# An antibody Fv against a tautomerase family protein

The target is a tautomerase family protein from Pseudomonadota: MPLVRIDLHAATTDAFRATVGDVIYDAMRATLNVPEDDRFQVFHQHSSSELMLDPTYLGIARSEACLVIQVTLSTGRTVAMKQAFYKAVADGLHQRLDLRREDVFISLVEVAKENWSFGNGIAQYVDPA

The starting Fv, numbered sequentially along each chain: VH: QVQLVQSGGGLVKPGGSLRLSCAASGFTISKAFMSWIRQAPGKGLEWVSDISSKSGSTEYADFVKGRLTISRDNVKNSMYLHMNSLRVEDTAVYYCARDLALYWVWGQGTLVTVSA VL: EIVMTQSPGTLSLSPGETATLSCRASQMSIINFVAWYQQRRGQAPRLLIYGRGKRFTDTPDRFRGSGSGTDFILTISRLEPEDFAVYYCQYTYRIPLTFGQGTKLEIK

A model of the two together, with the target as the first chain:
Amino acid sequence: MPLVRIDLHAATTDAFRATVGDVIYDAMRATLNVPEDDRFQVFHQHSSSELMLDPTYLGIARSEACLVIQVTLSTGRTVAMKQAFYKAVADGLHQRLDLRREDVFISLVEVAKENWSFGNGIAQYVDPA
Amino acid sequence: QVQLVQSGGGLVKPGGSLRLSCAASGFTISKAFMSWIRQAPGKGLEWVSDISSKSGSTEYADFVKGRLTISRDNVKNSMYLHMNSLRVEDTAVYYCARDLALYWVWGQGTLVTVSA
Amino acid sequence: EIVMTQSPGTLSLSPGETATLSCRASQMSIINFVAWYQQRRGQAPRLLIYGRGKRFTDTPDRFRGSGSGTDFILTISRLEPEDFAVYYCQYTYRIPLTFGQGTKLEIK
């Protein structure tokens, strides 16, 4: 069950954000064993003072078009799967939206089963005692 | 192949009504972001309205609010612009378009003439 | 809201010459999503250039898009008779989507 948070600069269209979401979801399906109909995505648009990214960290020149993508997911994916995911997202966004690969920032946060509550105040992934 | 085929225009008197149609092929219209644009004779392009694929929510330019309504019919794979209380200044070629984020794919246009 | 202002309003040139069409956004564009359309008399707009200056399918290589910040340029080299038309820029980044008022490229 991945939860995706996408942070970007303000003034994007619905079509742009939908395409970003589609690329990310397709990449999860292809590389992270995410099943159909398991798609949770939160978009947040920021002013320039609310999204401040180092323009050259690790020698990567970032523009104001940089997307910050955080995926919270259960443990168990391999390094190779994660590397394939990063590549699939960057390539897909470049192909579909002409977004520079330097402008795709991804962070993964792995969590245990007990760290999820999908509603009703219950930890749905915890086995009954 | 993606295509948008328009129909439903014509001549109408001020205060009258028309329904413009935009039939889609090569994609599912209920999953698309669609727009209406108009162009008065000898003038530039002017955005009229949008319909969002996800929420079905609609947006309208201020000059048409309350008079024009965008809708879609998933069975016929078509979008409509319902036009009421038409004014002479609404005379234009009306285009439907699919928003693909970086650019649009356009229908052929439909002339609406509002004249006494 | 972003307003797209095109200049000149009319450009009179001869076949074989080079046309330079300008489009200015009223605010700094965070993402350079400017599309250029050609509209011949009686026809729907035809996409030429999108994104960061990419040519659309079947757009001749004599059409080149460029620019950054608020200033965008369409350059048409070696003008052919069919290139004499009205050209629109479109800002595709924000709702409501906005168009420039057009530049008419006419034969001298």
């Amino acid at each position: 069950m991945p939860l995706v948070r996408i942070d970007l600069h303000a003034a994007t269209t619905d079509a742009f954000r939908a395409t970003v979401g589609d690329v990310i979801y397709d990449a999860m399906r292809a590389t992270l064993n995410v099943p159909e109909d398991d798609r949770f995505q939160v978009f947040h648009q920021h002013s320039s003072s609310e999204l401040m990214l180092d323009p050259t960290y690790l020698g990567i020149a970032r523009s104001e078009a940089c997307l910050v993508i955080q995926v919270t997911l259960s443990t168990g994916r391999t390094v190779a799967m994660k590397q394939a995911f990063y590549k699939a997202v960057a390539d897909g966004l470049h192909q579909r939206l002409d977004l520079r690969r330097e402008d795709v920032f991804i962070s993964l946060v792995e969590v245990a089963k007990e760290n999820w509550s999908f509603g009703n105040g219950i930890a749905q992934y915890v086995d009954p005692a | 192949q993606v295509q948008l085929v328009q129909s439903g225009g014509g001549l109408v008197k001020p205060g009258g009504s028309l329904r413009l149609s935009c039939a889609a092929s090569g994609f599912t219209i209920s999953k698309a972001f669609m727009s209406w644009i108009r162009q008065a004779p000898g003038k530039g392009l002017e955005w009229v309205s949008d319909i969002s694929s996800k929420s079905g929510s609609t947006e309208y330019a201020d000059f048409v609010k309350g008079r024009l309504t965008i809708s879609r019919d998933n069975v016929k794979n078509s979008m409509y612009l319902h036009m009421n209380s038409l004014r002479v200044e609404d005379t234009a070629v009306y285009y439907c378009a699919r928003d693909l984020a970086l650019y649009w794919v356009w229908g052929q246009g439909t002339l609406v003439t509002v004249s006494a | 809201e972003i307003v797209m202002t095109q200049s000149p309003g009319t450009l009179s040139l001869s076949p074989g010459e080079t046309a330079t069409l300008s489009c200015r956004a009223s605010q700094m564009s965070i993402i350079n999503f400017v599309a250029w359309y050609q509209q011949r008399r009686g026809q729907a707009p035809r996409l030429l250039i999108y994104g960061r200056g990419k040519r659309f399918t079947d757009t001749p290589d004599r059409f080149r898009g460029s620019g950054s910040g608020t200033d965008f340029i369409l350059t048409i080299s070696r003008l052919e008779p069919e290139d004499f038309a009205v050209y629109y820029c479109q800002y595709t980044y924000r709702i409501p989507l906005t168009f420039g008022q057009g530049t008419k490229l006419e034969i001298k």

All structures and binding changes here are computed predictions, not measurements.

## Around the target's D14–T19 helix

How do light I31→F and Y93→I affect complex formation?

They are predicted to favour it. Light I31 touches only target A65, whereas the larger phenylalanine also reaches T12, F16 and L99. Light I93 keeps the backbone hydrogen bond with target T13 and trades packing on A11 and T12 for F16. Better burial of this hydrophobic patch may explain the gain. Both mutations enter the baseline, the best design so far.

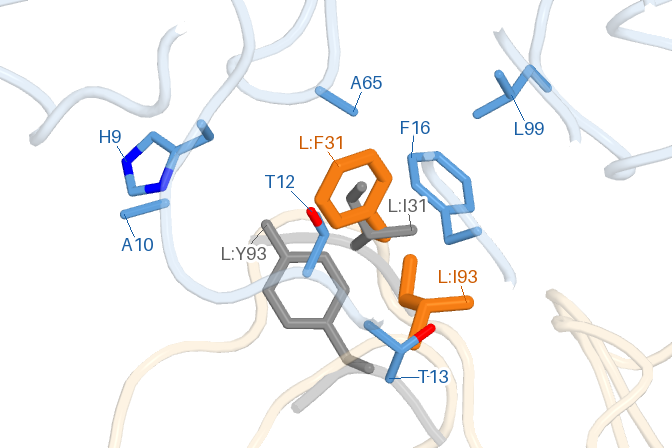
Light Y93→I and I31→F near target T13, F16 and A65, with old side chains gray, new ones orange and target residues blue. In every panel, a dashed line is a polar contact in that particular model; some don't hold up in repeat predictions, and the text doesn't count them.

How do heavy F33→M and light L97→T rate as changes to binding?

Harmful, the prediction says. The heavy F33 ring covers target D14, A15 and A18, but methionine meets only D14. Light T97 loses a faint contact with target T13. Reduced coverage of the helix is a plausible cause, and the baseline stands.

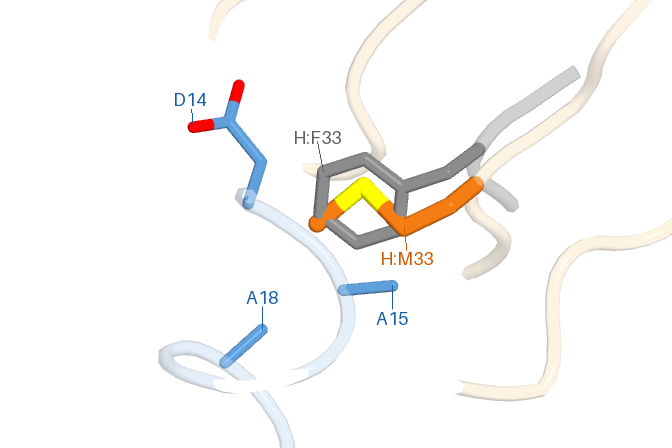
Heavy F33→M beside target D14, A15 and A18.

Do heavy S52→R and light F33→N, G51→S and L97→Q gain affinity?

Yes, predicted affinity improves. Heavy R52 forms a salt bridge with target D14, which serine only grazes. Light S51 and Q97 firm up marginal contacts with target D98 and T13, respectively. These polar partners seem to outweigh the loss of light F33's packing on target D98 and L99, and of light R52's hydrogen bonding to target D98. All four mutations are carried forward.

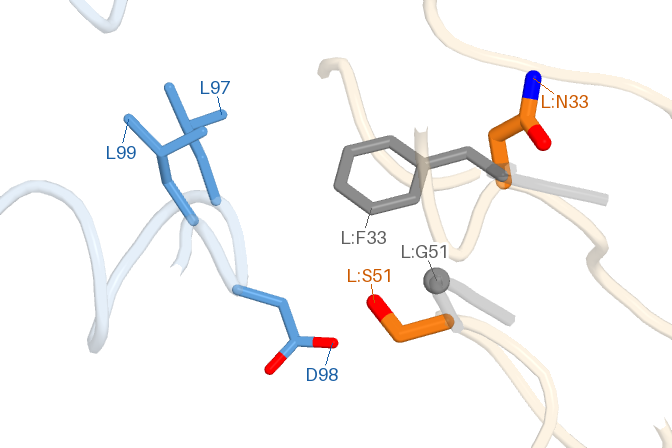
Light F33→N and G51→S beside target L97, D98 and L99.

Do heavy F33→V and R52→Y with light S51→R and I93→L help or hurt?

They are predicted to hurt badly. No reliable pose emerges, so the new contacts are unknown. Tyrosine cannot replace the salt bridge to target D14, and valine offers the helix less surface, either of which could matter.

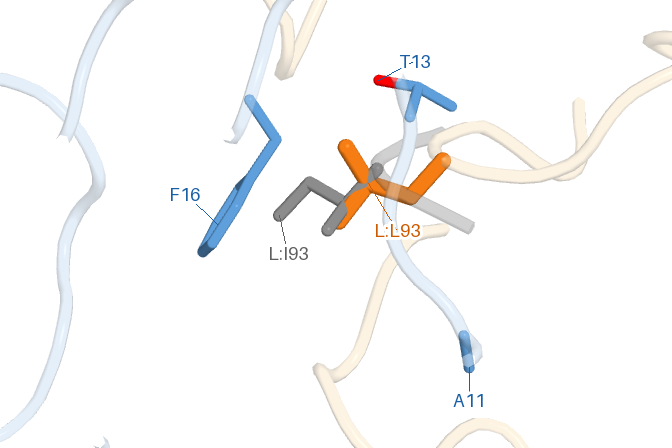
Light I93→L near target A11, T13 and F16.

## The CDR3 loops and their neighbours

Do heavy F33→L and L102→I with light F31→G and I93→F make the binder stick better?

No, modelled binding is far worse, and the Fv cannot be placed with confidence. Glycine removes the ring that rests on target F16 and A65, while the other mutations alter residues facing the helix and target L97. None can be singled out.

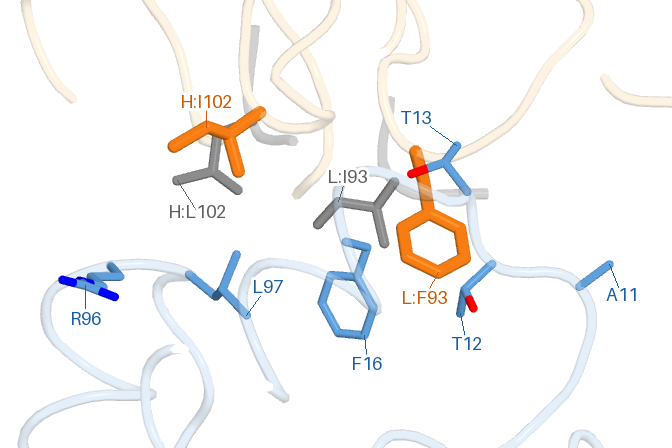
Light I93→F and heavy L102→I, laid onto the earlier design's pose, near target T13, F16 and L97.

Do heavy L102→F with light S51→E and I95→F favour binding or disfavour it?

They strongly disfavour it in the prediction, leaving the pose uncertain. Glutamate puts a negative charge where serine meets target D98. The two rings may also crowd the spots where heavy L102 meets target L97 and light I95 meets target T12 and T13.

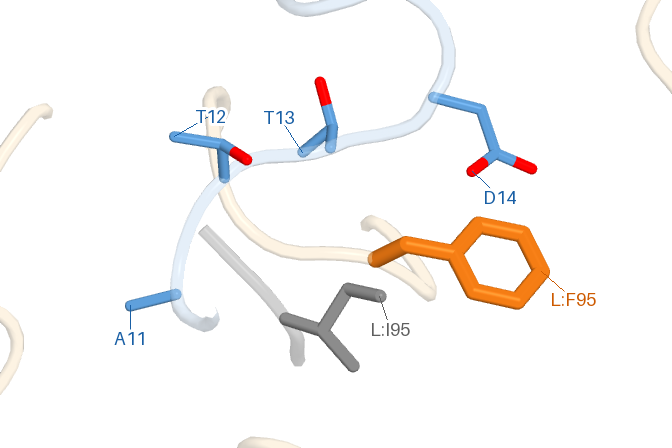
Light I95→F beside target A11, T12 and T13.

What do heavy R52→H and A101→Y do to complex formation?

It is predicted to be strongly disfavoured, with no dependable pose. Histidine is shorter than arginine and mostly neutral, so it probably gives up the salt bridge to target D14. Tyrosine may not fit where alanine sits against target A15.

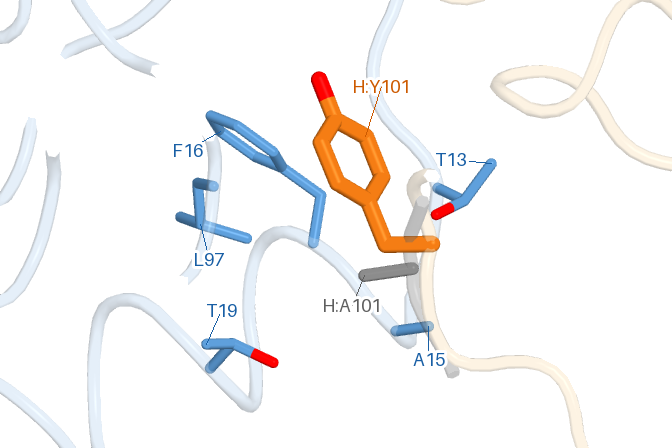
Heavy A101→Y near target A15, F16, T19 and L97.

How do light I30→A, R94→M and I95→L rate for binding?

Beneficial, by the prediction. Light M94 exchanges arginine's hydrogen bond to the target A10 backbone for packing on A11 and T12, whose methyl groups may suit a nonpolar partner. Light A30 touches target E64 and A65 instead of H9 and E64. Light L95 preserves both its packing and the backbone hydrogen bond with target A11. This becomes the baseline.

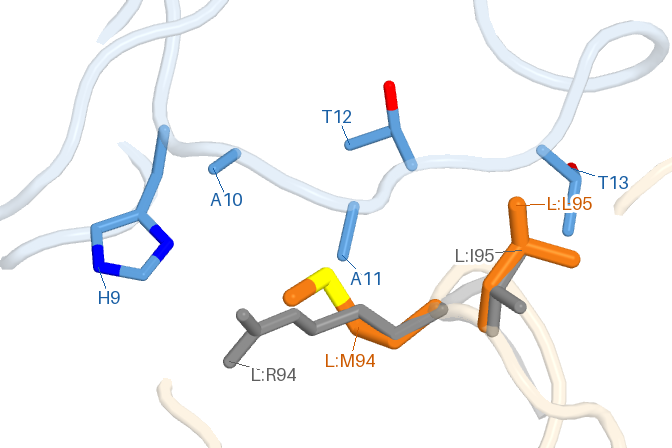
Light R94→M and I95→L along target H9 to T13.

Do heavy D99→E and light I93→E raise affinity?

No, predicted affinity falls sharply. Heavy E99 only brushes target A15, where aspartate sits closely. Light E93 keeps the backbone bond with target T13 but sets a charge against F16, which is probably costly. A hydrogen bond from light N32 to target D98 also disappears.

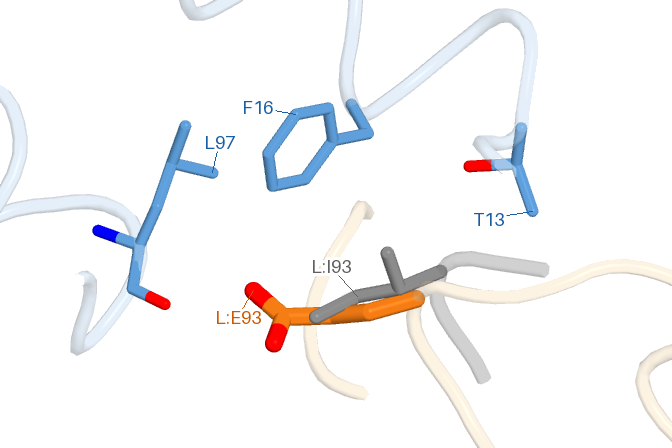
Light I93→E near target T13, F16 and L97.

Does heavy A101→V with light A30→M and S51→Y help or hurt?

It hurts predicted binding greatly. Heavy V101 reaches beyond target A15 to F16 and L97, light M30 meets target H9 and E64, and light Y51 stays on target D98. Yet heavy D99 leaves target A15, and light N32 loses its hydrogen bond. The added bulk may be displacing useful neighbours.

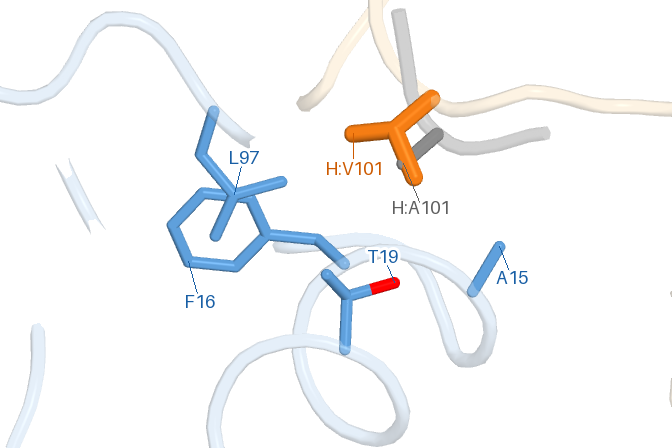
Heavy A101→V near target A15, F16 and L97.

Does the binder hold better with heavy F33→D and R52→S plus light I93→F and M94→R?

No, computed binding is much worse. Target D14 loses its salt bridge and faces a like charge in heavy D33, suggesting repulsion. Light R94 only skims the loop that methionine lies against. New contacts, including light F93 on target L97 and a salt bridge from heavy K54 to target D22, do not compensate.

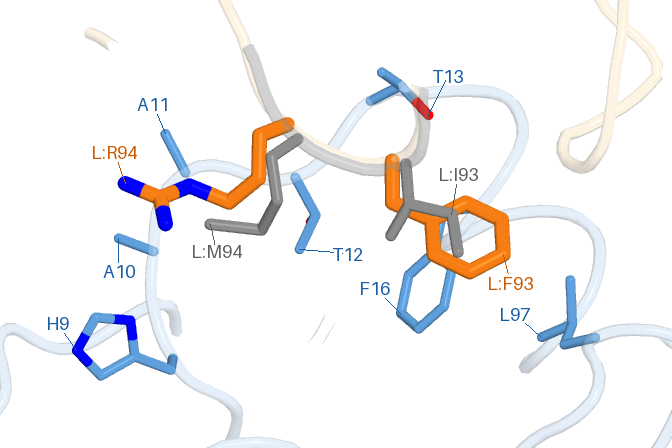
Light I93→F and M94→R near target A11, T12, F16 and L97.

## The target loops at A11, A65 and D98

Do light A30→I, F31→I and M94→R favour binding or disfavour it?

They are predicted to disfavour it. All three restore starting residues, and all three contacts loosen. Light I31 no longer holds target F16 or A65, light I30 merely grazes target A65, and light R94 gives up close packing on target A11 and T12.

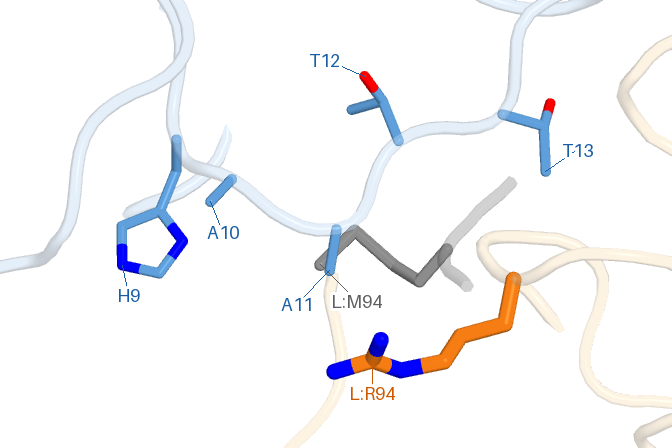
Light M94→R along target H9 to T13.

How does complex formation respond to heavy L102→P and light S51→A?

It is predicted to be heavily disfavoured. Proline nearly loses leucine's contact with target L97 and may reshape CDR-H3. Alanine, lacking serine's hydroxyl, hardly reaches target D98. Light N32's hydrogen bond goes too, and light M94 and L95 leave target T12, suggesting a wider shift.

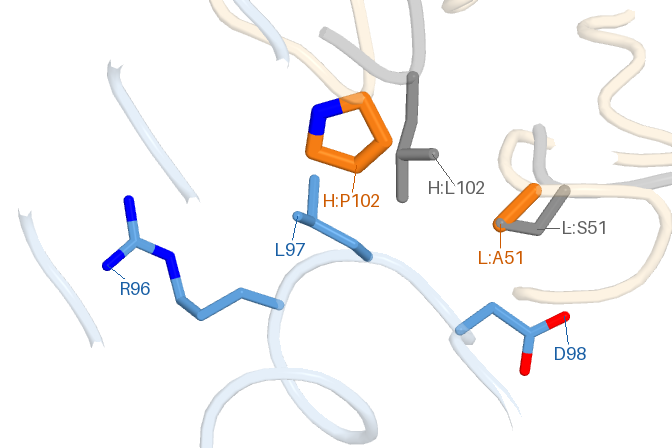
Heavy L102→P and light S51→A beside target R96, L97 and D98.

How do light F31→I and M94→R rate on their own?

Harmful to predicted binding, even with light A30 retained. Isoleucine keeps target A65 but misses F16, while arginine trades packing on target A11 and T12 for a hydrogen bond to the A10 backbone. Light N32 also releases target D98. The lost contacts appear to be worth more than the regained bond.

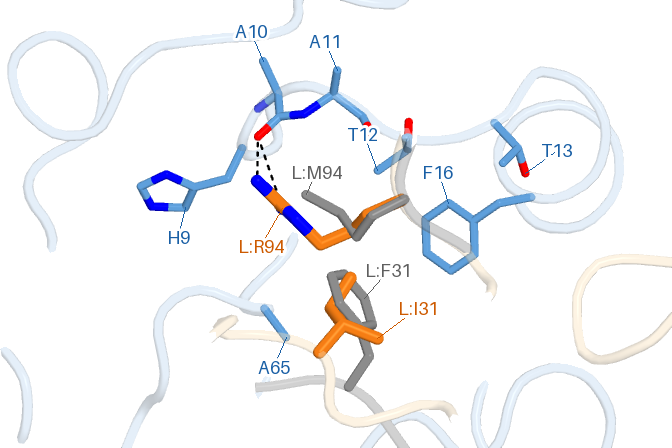
Light M94→R and F31→I near target A10, A11, F16 and A65.

Do heavy L102→E and light F31→I, K54→N and I93→H gain affinity?

No, a large drop is predicted. Heavy E102 leaves target L97 for a salt bridge with R96. Light N54 loses the salt bridge to target D98, though light R52 forms one instead. Light I31 retains target F16 and A65 here, and light H93 lies against target F16 and L97. Bringing polar groups to this hydrophobic patch may be the cost.

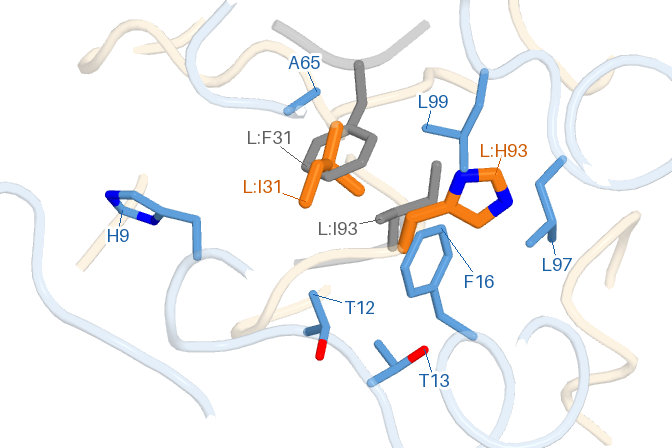
Light I93→H and F31→I near target F16, A65 and L97.

Do light F31→L and K54→Y help or hurt?

They hurt modelled binding severely. Leucine touches target A65 but not F16. Tyrosine replaces the salt bridge to target D98 with packing and a hydrogen bond, and light S51 also bonds to that aspartate. These neutral contacts apparently cannot make up for the lost ring and charge.

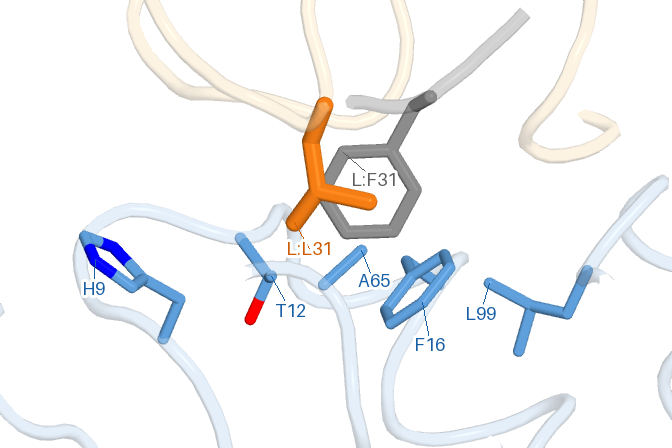
Light F31→L near target F16, A65 and L99.

Do light S51→Y and I93→E make the binder stick better?

No, binding is expected to be far worse. This step yields no trustworthy pose, so contacts cannot explain it. Bulk beside target D98 and charge against target F16 are both suspects, as in earlier steps.

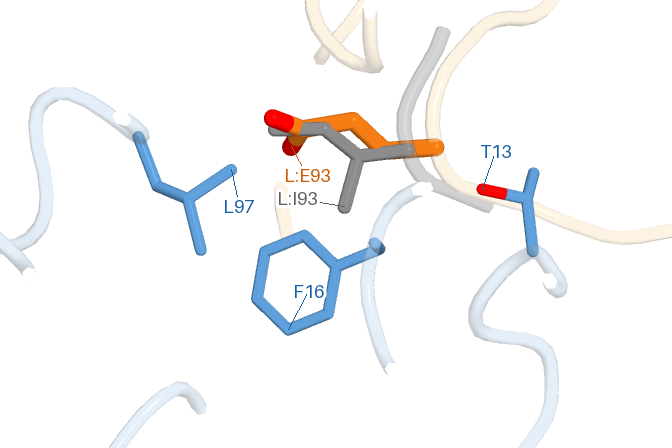
Light I93→E beside target T13, F16 and L97.

## The whole interface

The best design carries heavy S52→R and light I30→A, I31→F, F33→N, G51→S, Y93→I, R94→M, I95→L and L97→Q. Its interface is modelled confidently, and its predicted binding is far better than the starting design's.

Its sequence: VH: QVQLVQSGGGLVKPGGSLRLSCAASGFTISKAFMSWIRQAPGKGLEWVSDIRSKSGSTEYADFVKGRLTISRDNVKNSMYLHMNSLRVEDTAVYYCARDLALYWVWGQGTLVTVSA VL: EIVMTQSPGTLSLSPGETATLSCRASQMSAFNNVAWYQQRRGQAPRLLIYSRGKRFTDTPDRFRGSGSGTDFILTISRLEPEDFAVYYCQYTIMLPQTFGQGTKLEIK

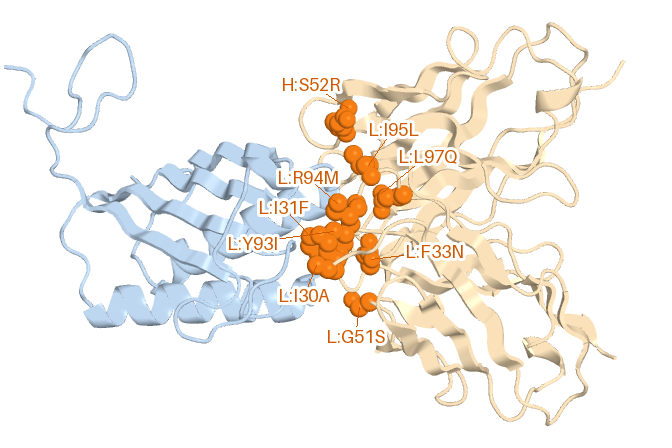
The final complex, with the target pale blue, the binder pale orange and side chains that differ from the start as orange spheres.

Every step combines mutations, so individual preferences are inferences. The predictions favour a hydrophobic centre: an aromatic ring at light 31 and isoleucine at light 93 against target F16, heavy F33 along the helix, small heavy A101 and short heavy D99 at target A15, and heavy L102 on target L97. Along target A11 to T13, they favour nonpolar light M94 and L95, polar light Q97, and backbone hydrogen bonds from light 93 and 95. Small light A30 suffices beside target E64 and A65.

They also favour positive partners for the flanking acids: heavy R52 for target D14, and light K54, supported by N32 and S51, for target D98. They disfavour negative charge near either aspartate, polar or charged side chains against target F16, extra bulk at heavy 101 or light 51, and loss of the rings at heavy 33 and light 31.